# Mutations in a minibinder against a phage gp6-like connector protein

## The target surface

The surface that the binder covers is mostly helical, with a little loop, and mixes aliphatic, aromatic and charged side chains. It belongs to a phage gp6-like head-tail connector protein from Alphaproteobacteria, of which the sequence below may be a single domain.

Target sequence: MISLADAKAYIRVDYDDEDLMIERLIAAAGNHLKSIGVNMDADPLPPSVELAQLLLVGHFFDNRDATGATTTSAIDFGVDRLIAPHREQGI

The starting design is a 65-residue minibinder: SAEAQRRIDRKKLTAFIQELIRILQSNRRAYRKNIGDGKLAASDKRIIGLLEASIAMLKVQLAAL

Predicted complex (target, then binder):
């Protein structure tokens, strides 16, 4: 799971006012990856899974006022390619 | 035919993986530019490492197509 500090570094937020929202976005990104078959209980998470989580957080942060429907395009395919090797770690 | 559909799907996947690699390479360059010539913090090193590992994995997927 990516940390708050990692997420803030990636999206270039150097203030604390959005910490609770960013933590919620980290959780939402993780829940999204879990819903599409990623084993989020792995420790450590594979690097491509962590990057997929960061991409989702960045997208959600940039579009926090937008509907979730806009995340089903290139982001979904990019995330899918990043996680493809790790979907079958369960049965 | 199923073979024709597989070829269309492969072509689309190839183009998408190539574009994703270009996007991640661009993100890595922009990320390093925004850090400038300063010292890399631990989170900076992790993010650059995630980008590099992910690009390498995507190149392997592309080569396998």
């Amino acid at each position: 799971m990516i940390s708050l500090a990692d997420a803030k570094a990636y999206i270039r937020v150097d203030y604390d006012d959005e910490d609770l929202m960013i933590e919620r976005l980290i959780a939402a990104a993780g829940n999204h990856l879990k819903s599409i078959g990623v084993n989020m209980d792995a420790d450590p998470l594979p690097p491509s899974v962590e990057l997929a989580q960061l991409l989702l957080v960045g997208h959600f942060f940039d579009n926090r006022d937008a509907t979730g429907a806009t995340t089903t395009s290139a982001i979904d395919f990019g995330v899918d390619r990043l996680i493809a090797p790790h979907r079958e770690q369960g049965i | 035919s199923a073979e024709a559909q597989r070829r269309i799907d492969r072509k689309k996947l190839t183009a998408f993986i190539q574009e994703l690699i270009r996007i991640l390479q661009s993100n890595r360059r922009a990320y390093r530019k925004n850090i400038g010539d300063g010292k890399l913090a631990a989170s900076d090193k992790r993010i650059i490492g995630l980008l590099e590992a992910s690009i390498a994995m995507l190149k392997v997927q592309l080569a396998a197509l």

All structures and binding effects are computed predictions, not measurements. Each step mutates the running best, initially the starting design, and is compared with it.

## The binder's C-terminus and first helix

Step 1 makes Leu65Met at the binder's C-terminus. The starting design has no reliable placement on the target, so Leu65 has no assignable contacts. The mutation is predicted to be harmless but brings no gain, and it is not kept. Exchanging one hydrophobic side chain for another here leaves the placement unresolved.

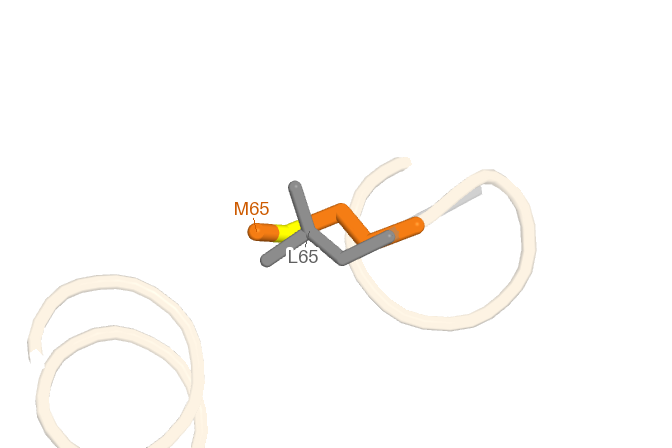
Leu65Met is shown with the old side chain in gray and the new in orange; target residues, blue in close-ups, are too distant to appear. In every panel, a dashed line is a polar contact in that particular model; the discussion ignores those that don't recur across predictions.

Step 2 makes Tyr31Phe in helix 1, again at a residue with no assignable contacts. The predicted effect is strongly positive, and the variant becomes the running best. The binder now takes a defined position, with its Phe31 against target Tyr10. The mutation removes only a hydroxyl, so a plausible reading is that the ring can settle against the target without the cost of burying a polar group.

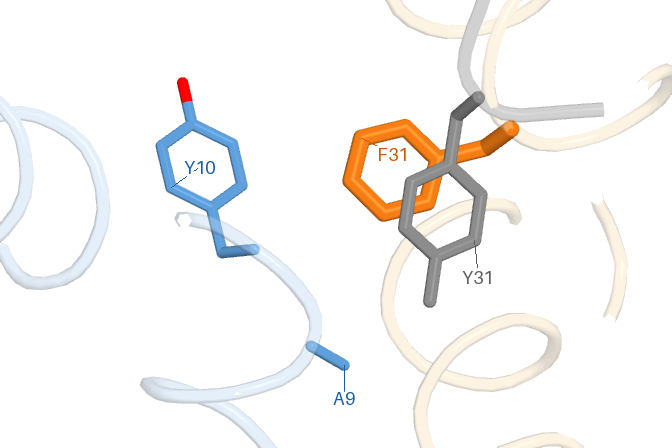
Tyr31Phe is shown with target Ala9 and Tyr10.

## Around target Arg81, Leu82 and Asp6

In step 3, Met57Thr replaces a helix 2 residue that rests on target Leu82 and Pro85. The mutation is predicted to be severely damaging and is discarded. The binder can no longer be placed with confidence. Threonine is short, partly polar and less suited to a helix, so it probably cannot cover the nonpolar patch that methionine reaches.

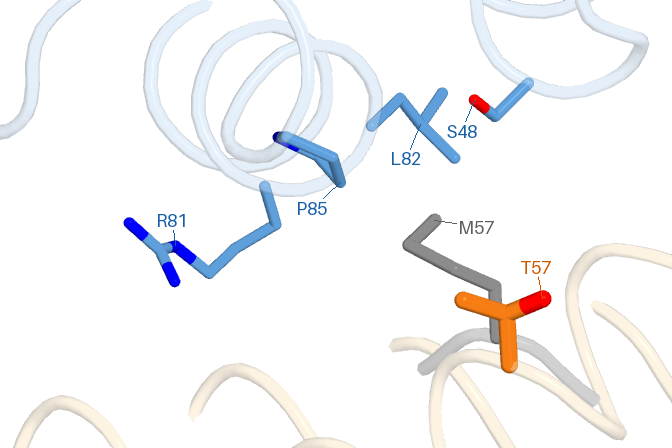
Met57Thr, overlaid on the earlier design's pose, is shown with target Ser48, Arg81, Leu82 and Pro85.

Step 4 changes the next binder residue with Leu58Asp. The leucine lies against target Arg81. The predicted effect is strongly negative, and Leu58 stays. No dependable pose remains. Although aspartate could in principle pair with arginine, the result suggests that this site needs nonpolar contact with the arginine's hydrocarbon stem.

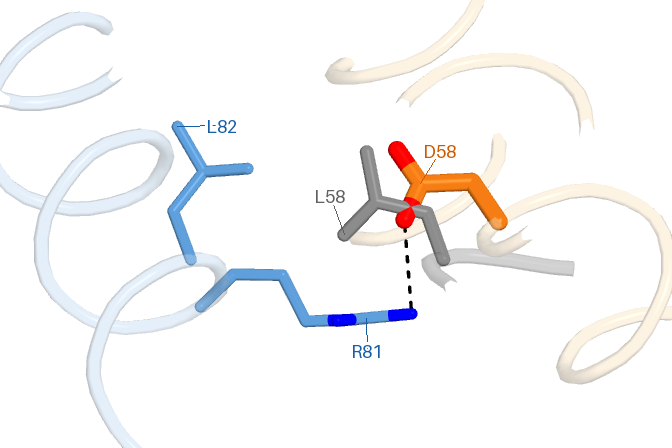
Leu58Asp is shown with target Arg81 and Leu82.

Step 5 introduces Ser43Gln/Arg46Glu earlier in helix 2. Both original residues touch target Asp6, the serine making a hydrogen bond and the arginine a salt bridge. The pair is predicted to impair binding severely and is dropped. The variant has no well-defined position on the target. Glutamate probably turns attraction to the aspartate into repulsion, and glutamine may be too long to reproduce the serine's bond, but their effects cannot be separated.

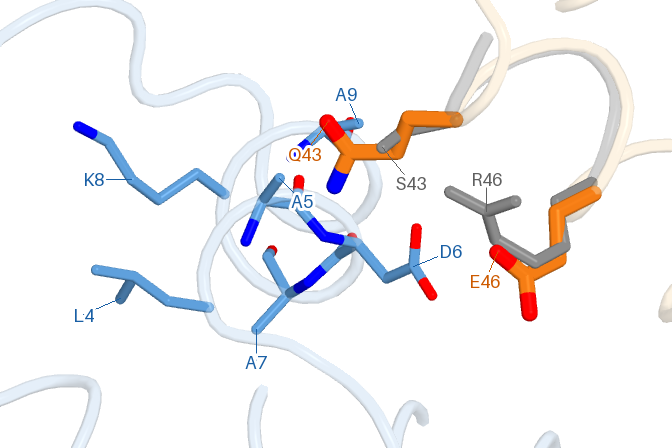
Ser43Gln/Arg46Glu, overlaid on the earlier design's pose, is shown with target Leu4 through Ala9, including Asp6.

Step 6 makes Ile17Lys in helix 1, where the isoleucine leans on target Arg81. This is predicted to be very harmful, and the running best is unchanged. The binder's placement becomes uncertain, plausibly because a hydrophobic contact gives way to a positive charge beside a positive target residue.

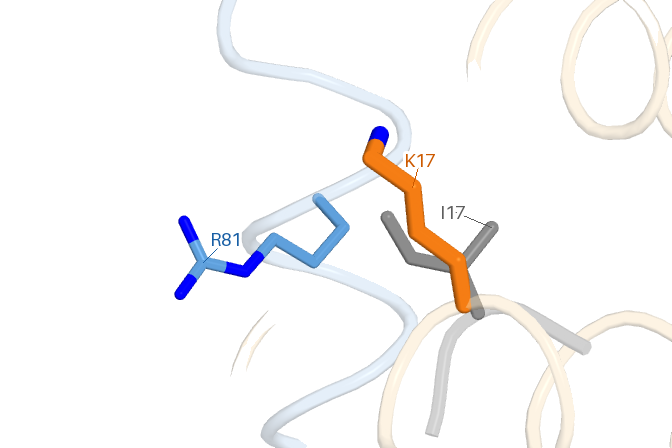
Ile17Lys is shown with target Arg81.

Step 7 combines Phe16Tyr/Leu58Phe. Binder Phe16 touches target Ala74, Phe77 and Gly78, while binder Leu58 touches target Arg81. The predicted effect is negative, so neither mutation is kept. The pose shifts: Tyr16 retains only target Gly78, and Phe58 meets target Arg81 and Leu82. Binder Ile17, Leu20 and Leu24 lose their respective contacts with target Arg81, Gly78 and Leu51. Added bulk at either site may displace helix 1.

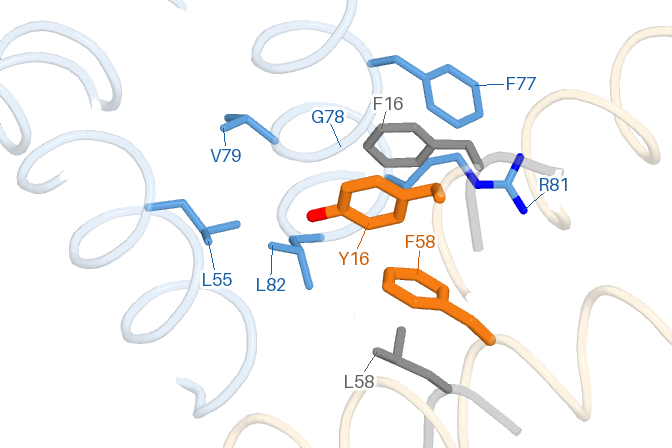
Phe16Tyr/Leu58Phe is shown near target Phe77, Gly78, Arg81 and Leu82, with the old binder overlaid on the new pose.

Step 8 makes Met57Glu/Gln61Glu. The methionine covers target Leu82 and Pro85, and the glutamine hydrogen-bonds to both the backbone and side chain of target Arg81. Together the mutations are predicted to be highly damaging, and they are set aside. No reliable complex emerges. Glu57 would put charge on a nonpolar patch, and Glu61 lacks the amide that can donate a hydrogen bond to a backbone carbonyl; either could account for the loss.

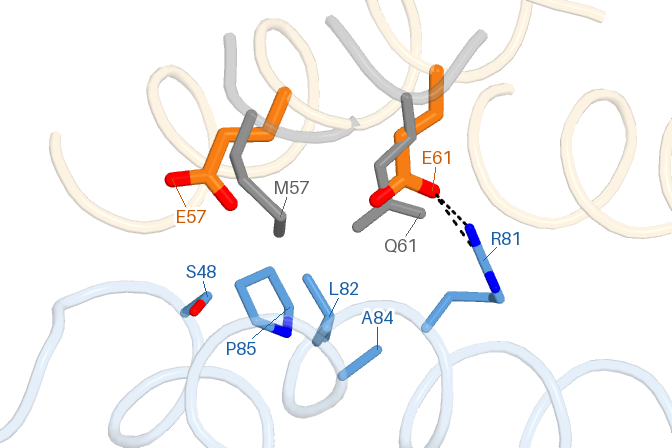
Met57Glu/Gln61Glu is shown with target Ser48, Arg81, Leu82, Ala84 and Pro85.

## Around target Tyr10 and its neighbors

Step 9 introduces Ile23Gln/Asn27Glu in helix 1. The isoleucine has no consistent target partner, and the asparagine only grazes target Tyr10. The pair is predicted to improve binding, and both mutations enter the running best. Glu27 lies against target Tyr10 and hydrogen-bonds to it, while Gln23 has no stable contact at this stage. Binder Leu40 loses its packing against target Ala9, as does binder Arg46 against target Asp6, although that salt bridge remains. The longer reach of glutamate may explain the gain, but neither mutation is tested alone.

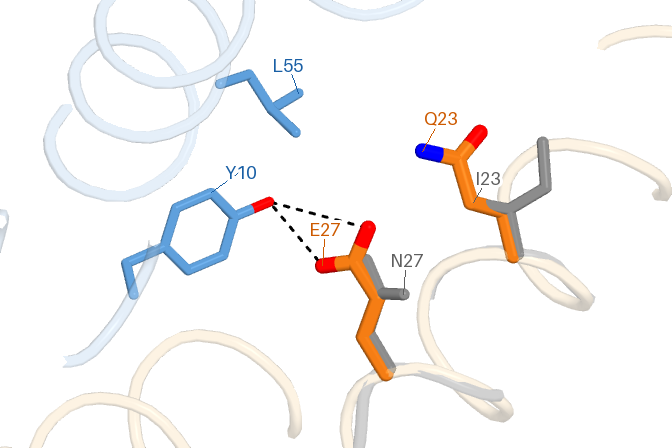
Ile23Gln/Asn27Glu is shown with target Tyr10 and Leu55.

In step 10, Ile47Phe enlarges a helix 2 residue that sits against target Ala9 and Tyr10. The mutation is predicted to be harmful and is not retained. The ring keeps both partners and adds target Asp6 and Leu54, but binder Phe31 loses contact with target Ala9, and binder Ser43 loses its hydrogen bond to target Asp6. The larger side chain appears to gain its contacts by crowding out its neighbors.

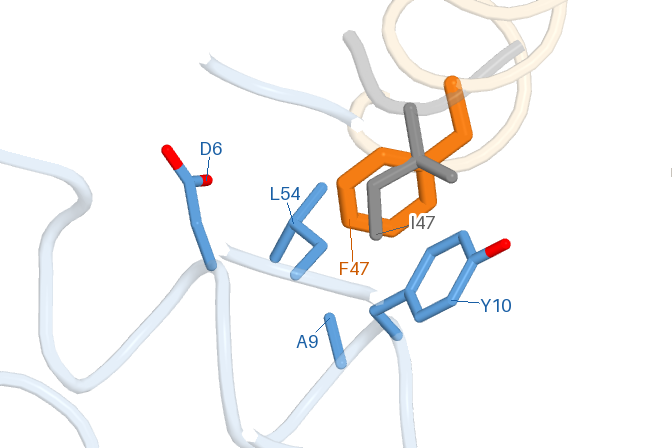
Ile47Phe is shown with target Asp6, Ala9, Tyr10 and Leu54.

Step 11 makes Arg46Lys, at a binder residue that now forms salt bridges with target Asp6 and Glu50. The exchange is predicted to be tolerated, without advantage, so arginine stays. Lysine preserves both bridges and fits against target Asp6, while binder Phe31 gains contact with target Arg12. Positive charge seems to matter more here than the group that carries it, consistent with step 5.

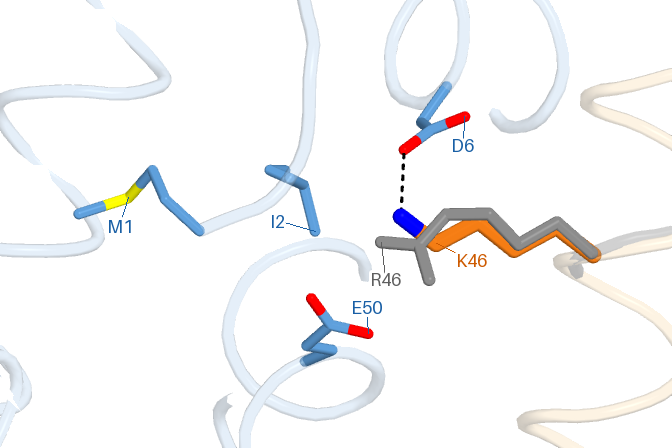
Arg46Lys is shown with target Met1, Ile2, Asp6 and Glu50.

Step 12 combines Ile47Val/Leu51Ile. Binder Ile47 touches target Ala9 and Tyr10, and binder Leu51 touches the target's own Leu51. The combination is predicted to impair binding and is rejected. Ile51 keeps its partner, but Val47 reaches only target Tyr10, which binder Phe31 no longer touches. Binder Ser43 and Arg46 gain packing against target Ala5 and Asp6, respectively. Valine may underfill the space that phenylalanine seems to crowd, although the altered branching at binder position 51 could also contribute.

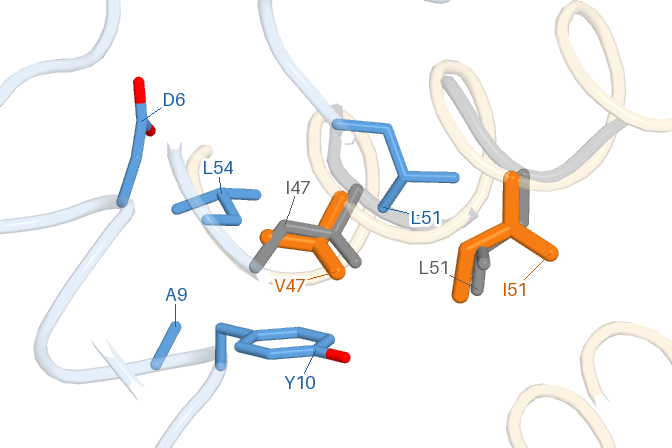
Ile47Val/Leu51Ile is shown with target Asp6, Ala9, Tyr10, Leu51 and Leu54.

## Along both binder helices

Step 13 makes Ile17Tyr/Ala53Met, one mutation in each helix. The isoleucine contacts target Arg81, and the alanine sits against target Pro47. The predicted effect is strongly negative, and both original residues stay. The binder has no trustworthy pose, so contacts cannot identify the cause. Both replacements are larger, and either might keep the helices from seating.

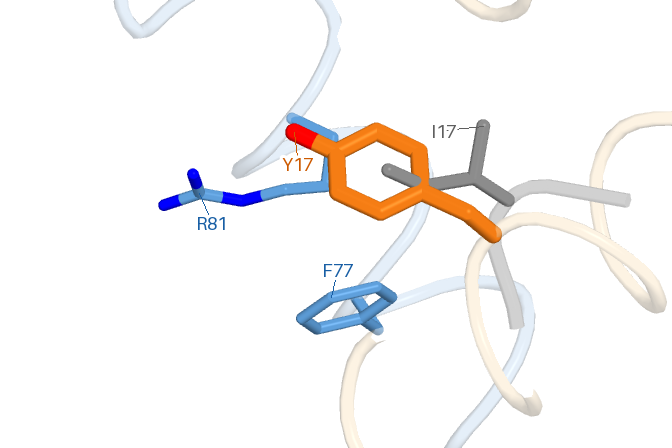
The Ile17Tyr mutation is shown with target Phe77 and Arg81.

Step 14 makes Asp44Leu in helix 2, where the aspartate only brushes target Ala9. The mutation is predicted to be highly advantageous and is carried forward in the running best. Leu44 now rests on that alanine, and replacing a carboxylate beside a methyl group with a hydrophobic side chain probably makes this area easier to bury. Helix 1 contacts also rearrange. Binder Lys12 gains target Phe77, while binder Phe16 leaves that ring and gains target Leu55 and Leu82. Binder Ile17 and Leu20 lose target Arg81 and Gly78, respectively. Some of the benefit may therefore arise far from the mutation.

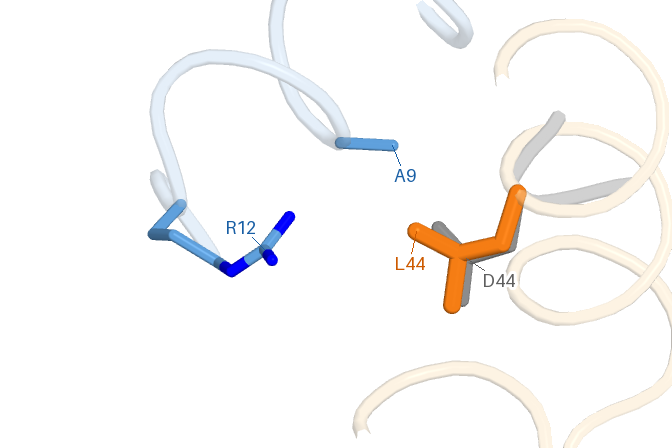
Asp44Leu is shown with target Ala9 and Arg12.

Step 15 introduces Met57Leu, with the methionine now touching target Leu82. The predicted effect is neutral, and Met57 is retained. Leucine contacts target Pro85 instead. Taken with the threonine and glutamate variants, this suggests that the site needs a sizeable nonpolar side chain but allows some freedom of shape.

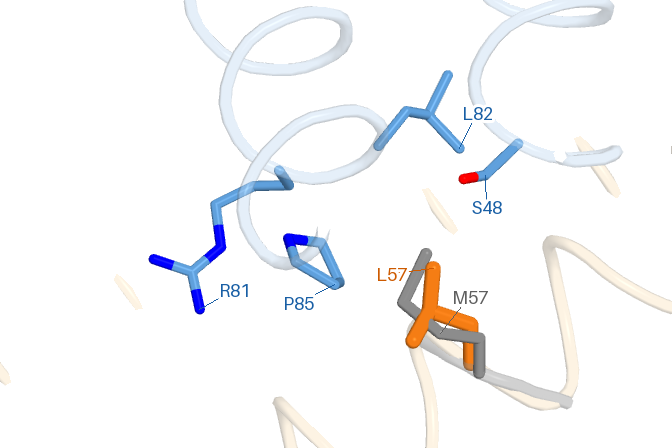
Met57Leu is shown with target Ser48, Arg81, Leu82 and Pro85.

In step 16, Ile47Lys replaces the isoleucine lying against target Ala9 and Tyr10. It is predicted to be very damaging and is not adopted. Lysine still touches the tyrosine and hydrogen-bonds to the alanine's backbone, but it brings its charge close to target Arg12. Hydrogen bonds from binder Ser26 to target Arg12 and from binder Ser43 to target Asp6 disappear, as does the contact of binder Leu40 with target Ala9. Repulsion and disturbed packing probably outweigh the new bond.

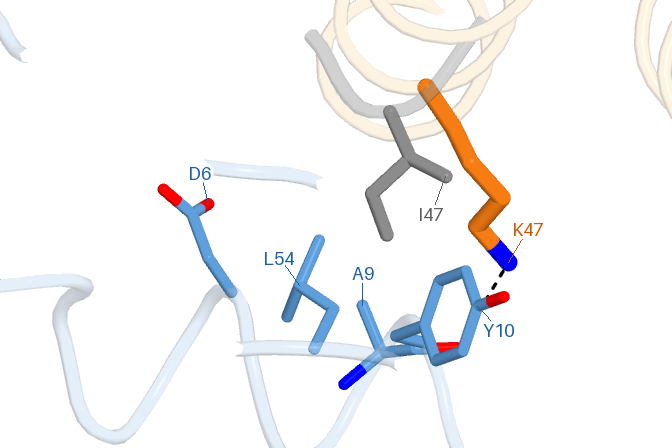
Ile47Lys is shown with target Asp6, Ala9, Tyr10 and Leu54.

Step 17 makes Ala30Gly in helix 1, at a residue in marginal contact with target Arg12. The change is predicted to be harmless, though not helpful, and alanine stays. Glycine has no lasting contact with the target, which suggests that the lost methyl group contributes little.

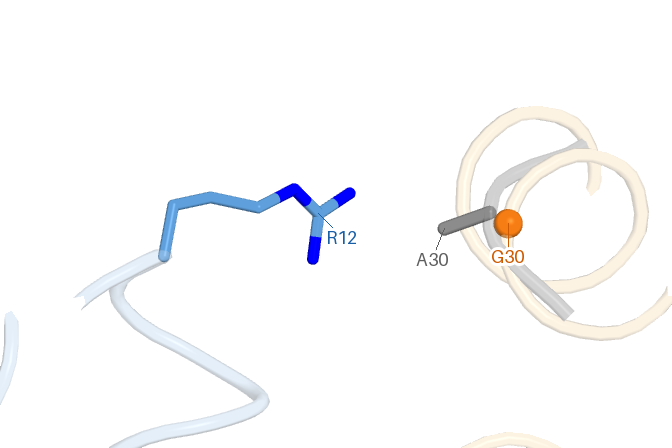
Ala30Gly is shown with target Arg12.

Step 18 combines Lys12Met/Gln25Glu in helix 1. The lysine lies on target Phe77, and the glutamine has no regular target partner. The pair is predicted to be tolerated without gain, leaving the running best unchanged. Met12 keeps the contact with the ring, and Glu25 remains unengaged. Methionine plausibly supplies the same nonpolar surface as the lysine's hydrocarbon chain.

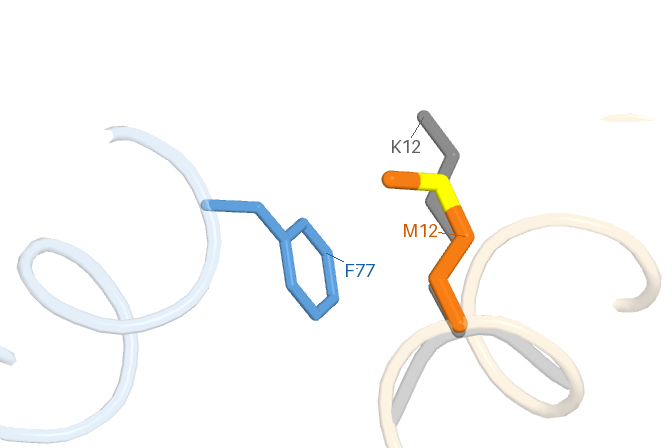
The Lys12Met mutation is shown with target Phe77.

## The whole interface

The best design overall comes from step 14 and carries Ile23Gln/Asn27Glu/Tyr31Phe/Asp44Leu. It is predicted to bind far better than the starting design, and its interface is modelled with confidence.

Final sequence: SAEAQRRIDRKKLTAFIQELIRQLQSERRAFRKNIGDGKLAASLKRIIGLLEASIAMLKVQLAAL

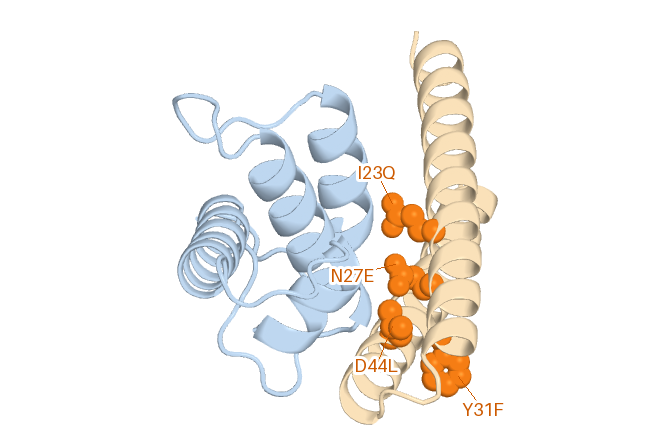
The final complex is shown with the target in pale blue, the binder in pale orange and the side chains that differ from the start as orange spheres.

In this complex, binder Gln23 hydrogen-bonds to target Tyr10, while binder Glu27 forms a salt bridge with target Arg12, which also hydrogen-bonds to binder Ser26. Binder Phe31 is not among the steady contacts, so the final interface does not explain its large early effect. Midway along helix 2, binder Leu50, Leu51, Ala53 and Ser54 together cover target Pro47, Ser48, Glu50 and Leu51.

The predictions favor nonpolar packing on two target patches. Around target Ala9 and Tyr10, they favor leucine at binder position 44, isoleucine at 47 and phenylalanine over tyrosine at 31. From target Phe77 to Pro85, they favor methionine or leucine at binder position 57 and leucine at 58, alongside binder Leu13 and Phe16. They also favor keeping the polar partners: arginine or lysine at binder position 46 and serine at 43 for target Asp6, binder Gln23 and Glu27 for target Tyr10 and Arg12, and binder Gln61 for target Arg81. Most of the evidence for these polar partners comes from paired mutations.

The predictions disfavor charge at binder positions 17, 47 and 58, a short polar residue at 57 and an aromatic ring at 47. With less certainty, because the mutations come in pairs, they also weigh against acids at binder positions 46, 57 and 61, a smaller side chain at 47, and added bulk at 16, 17, 53 and 58.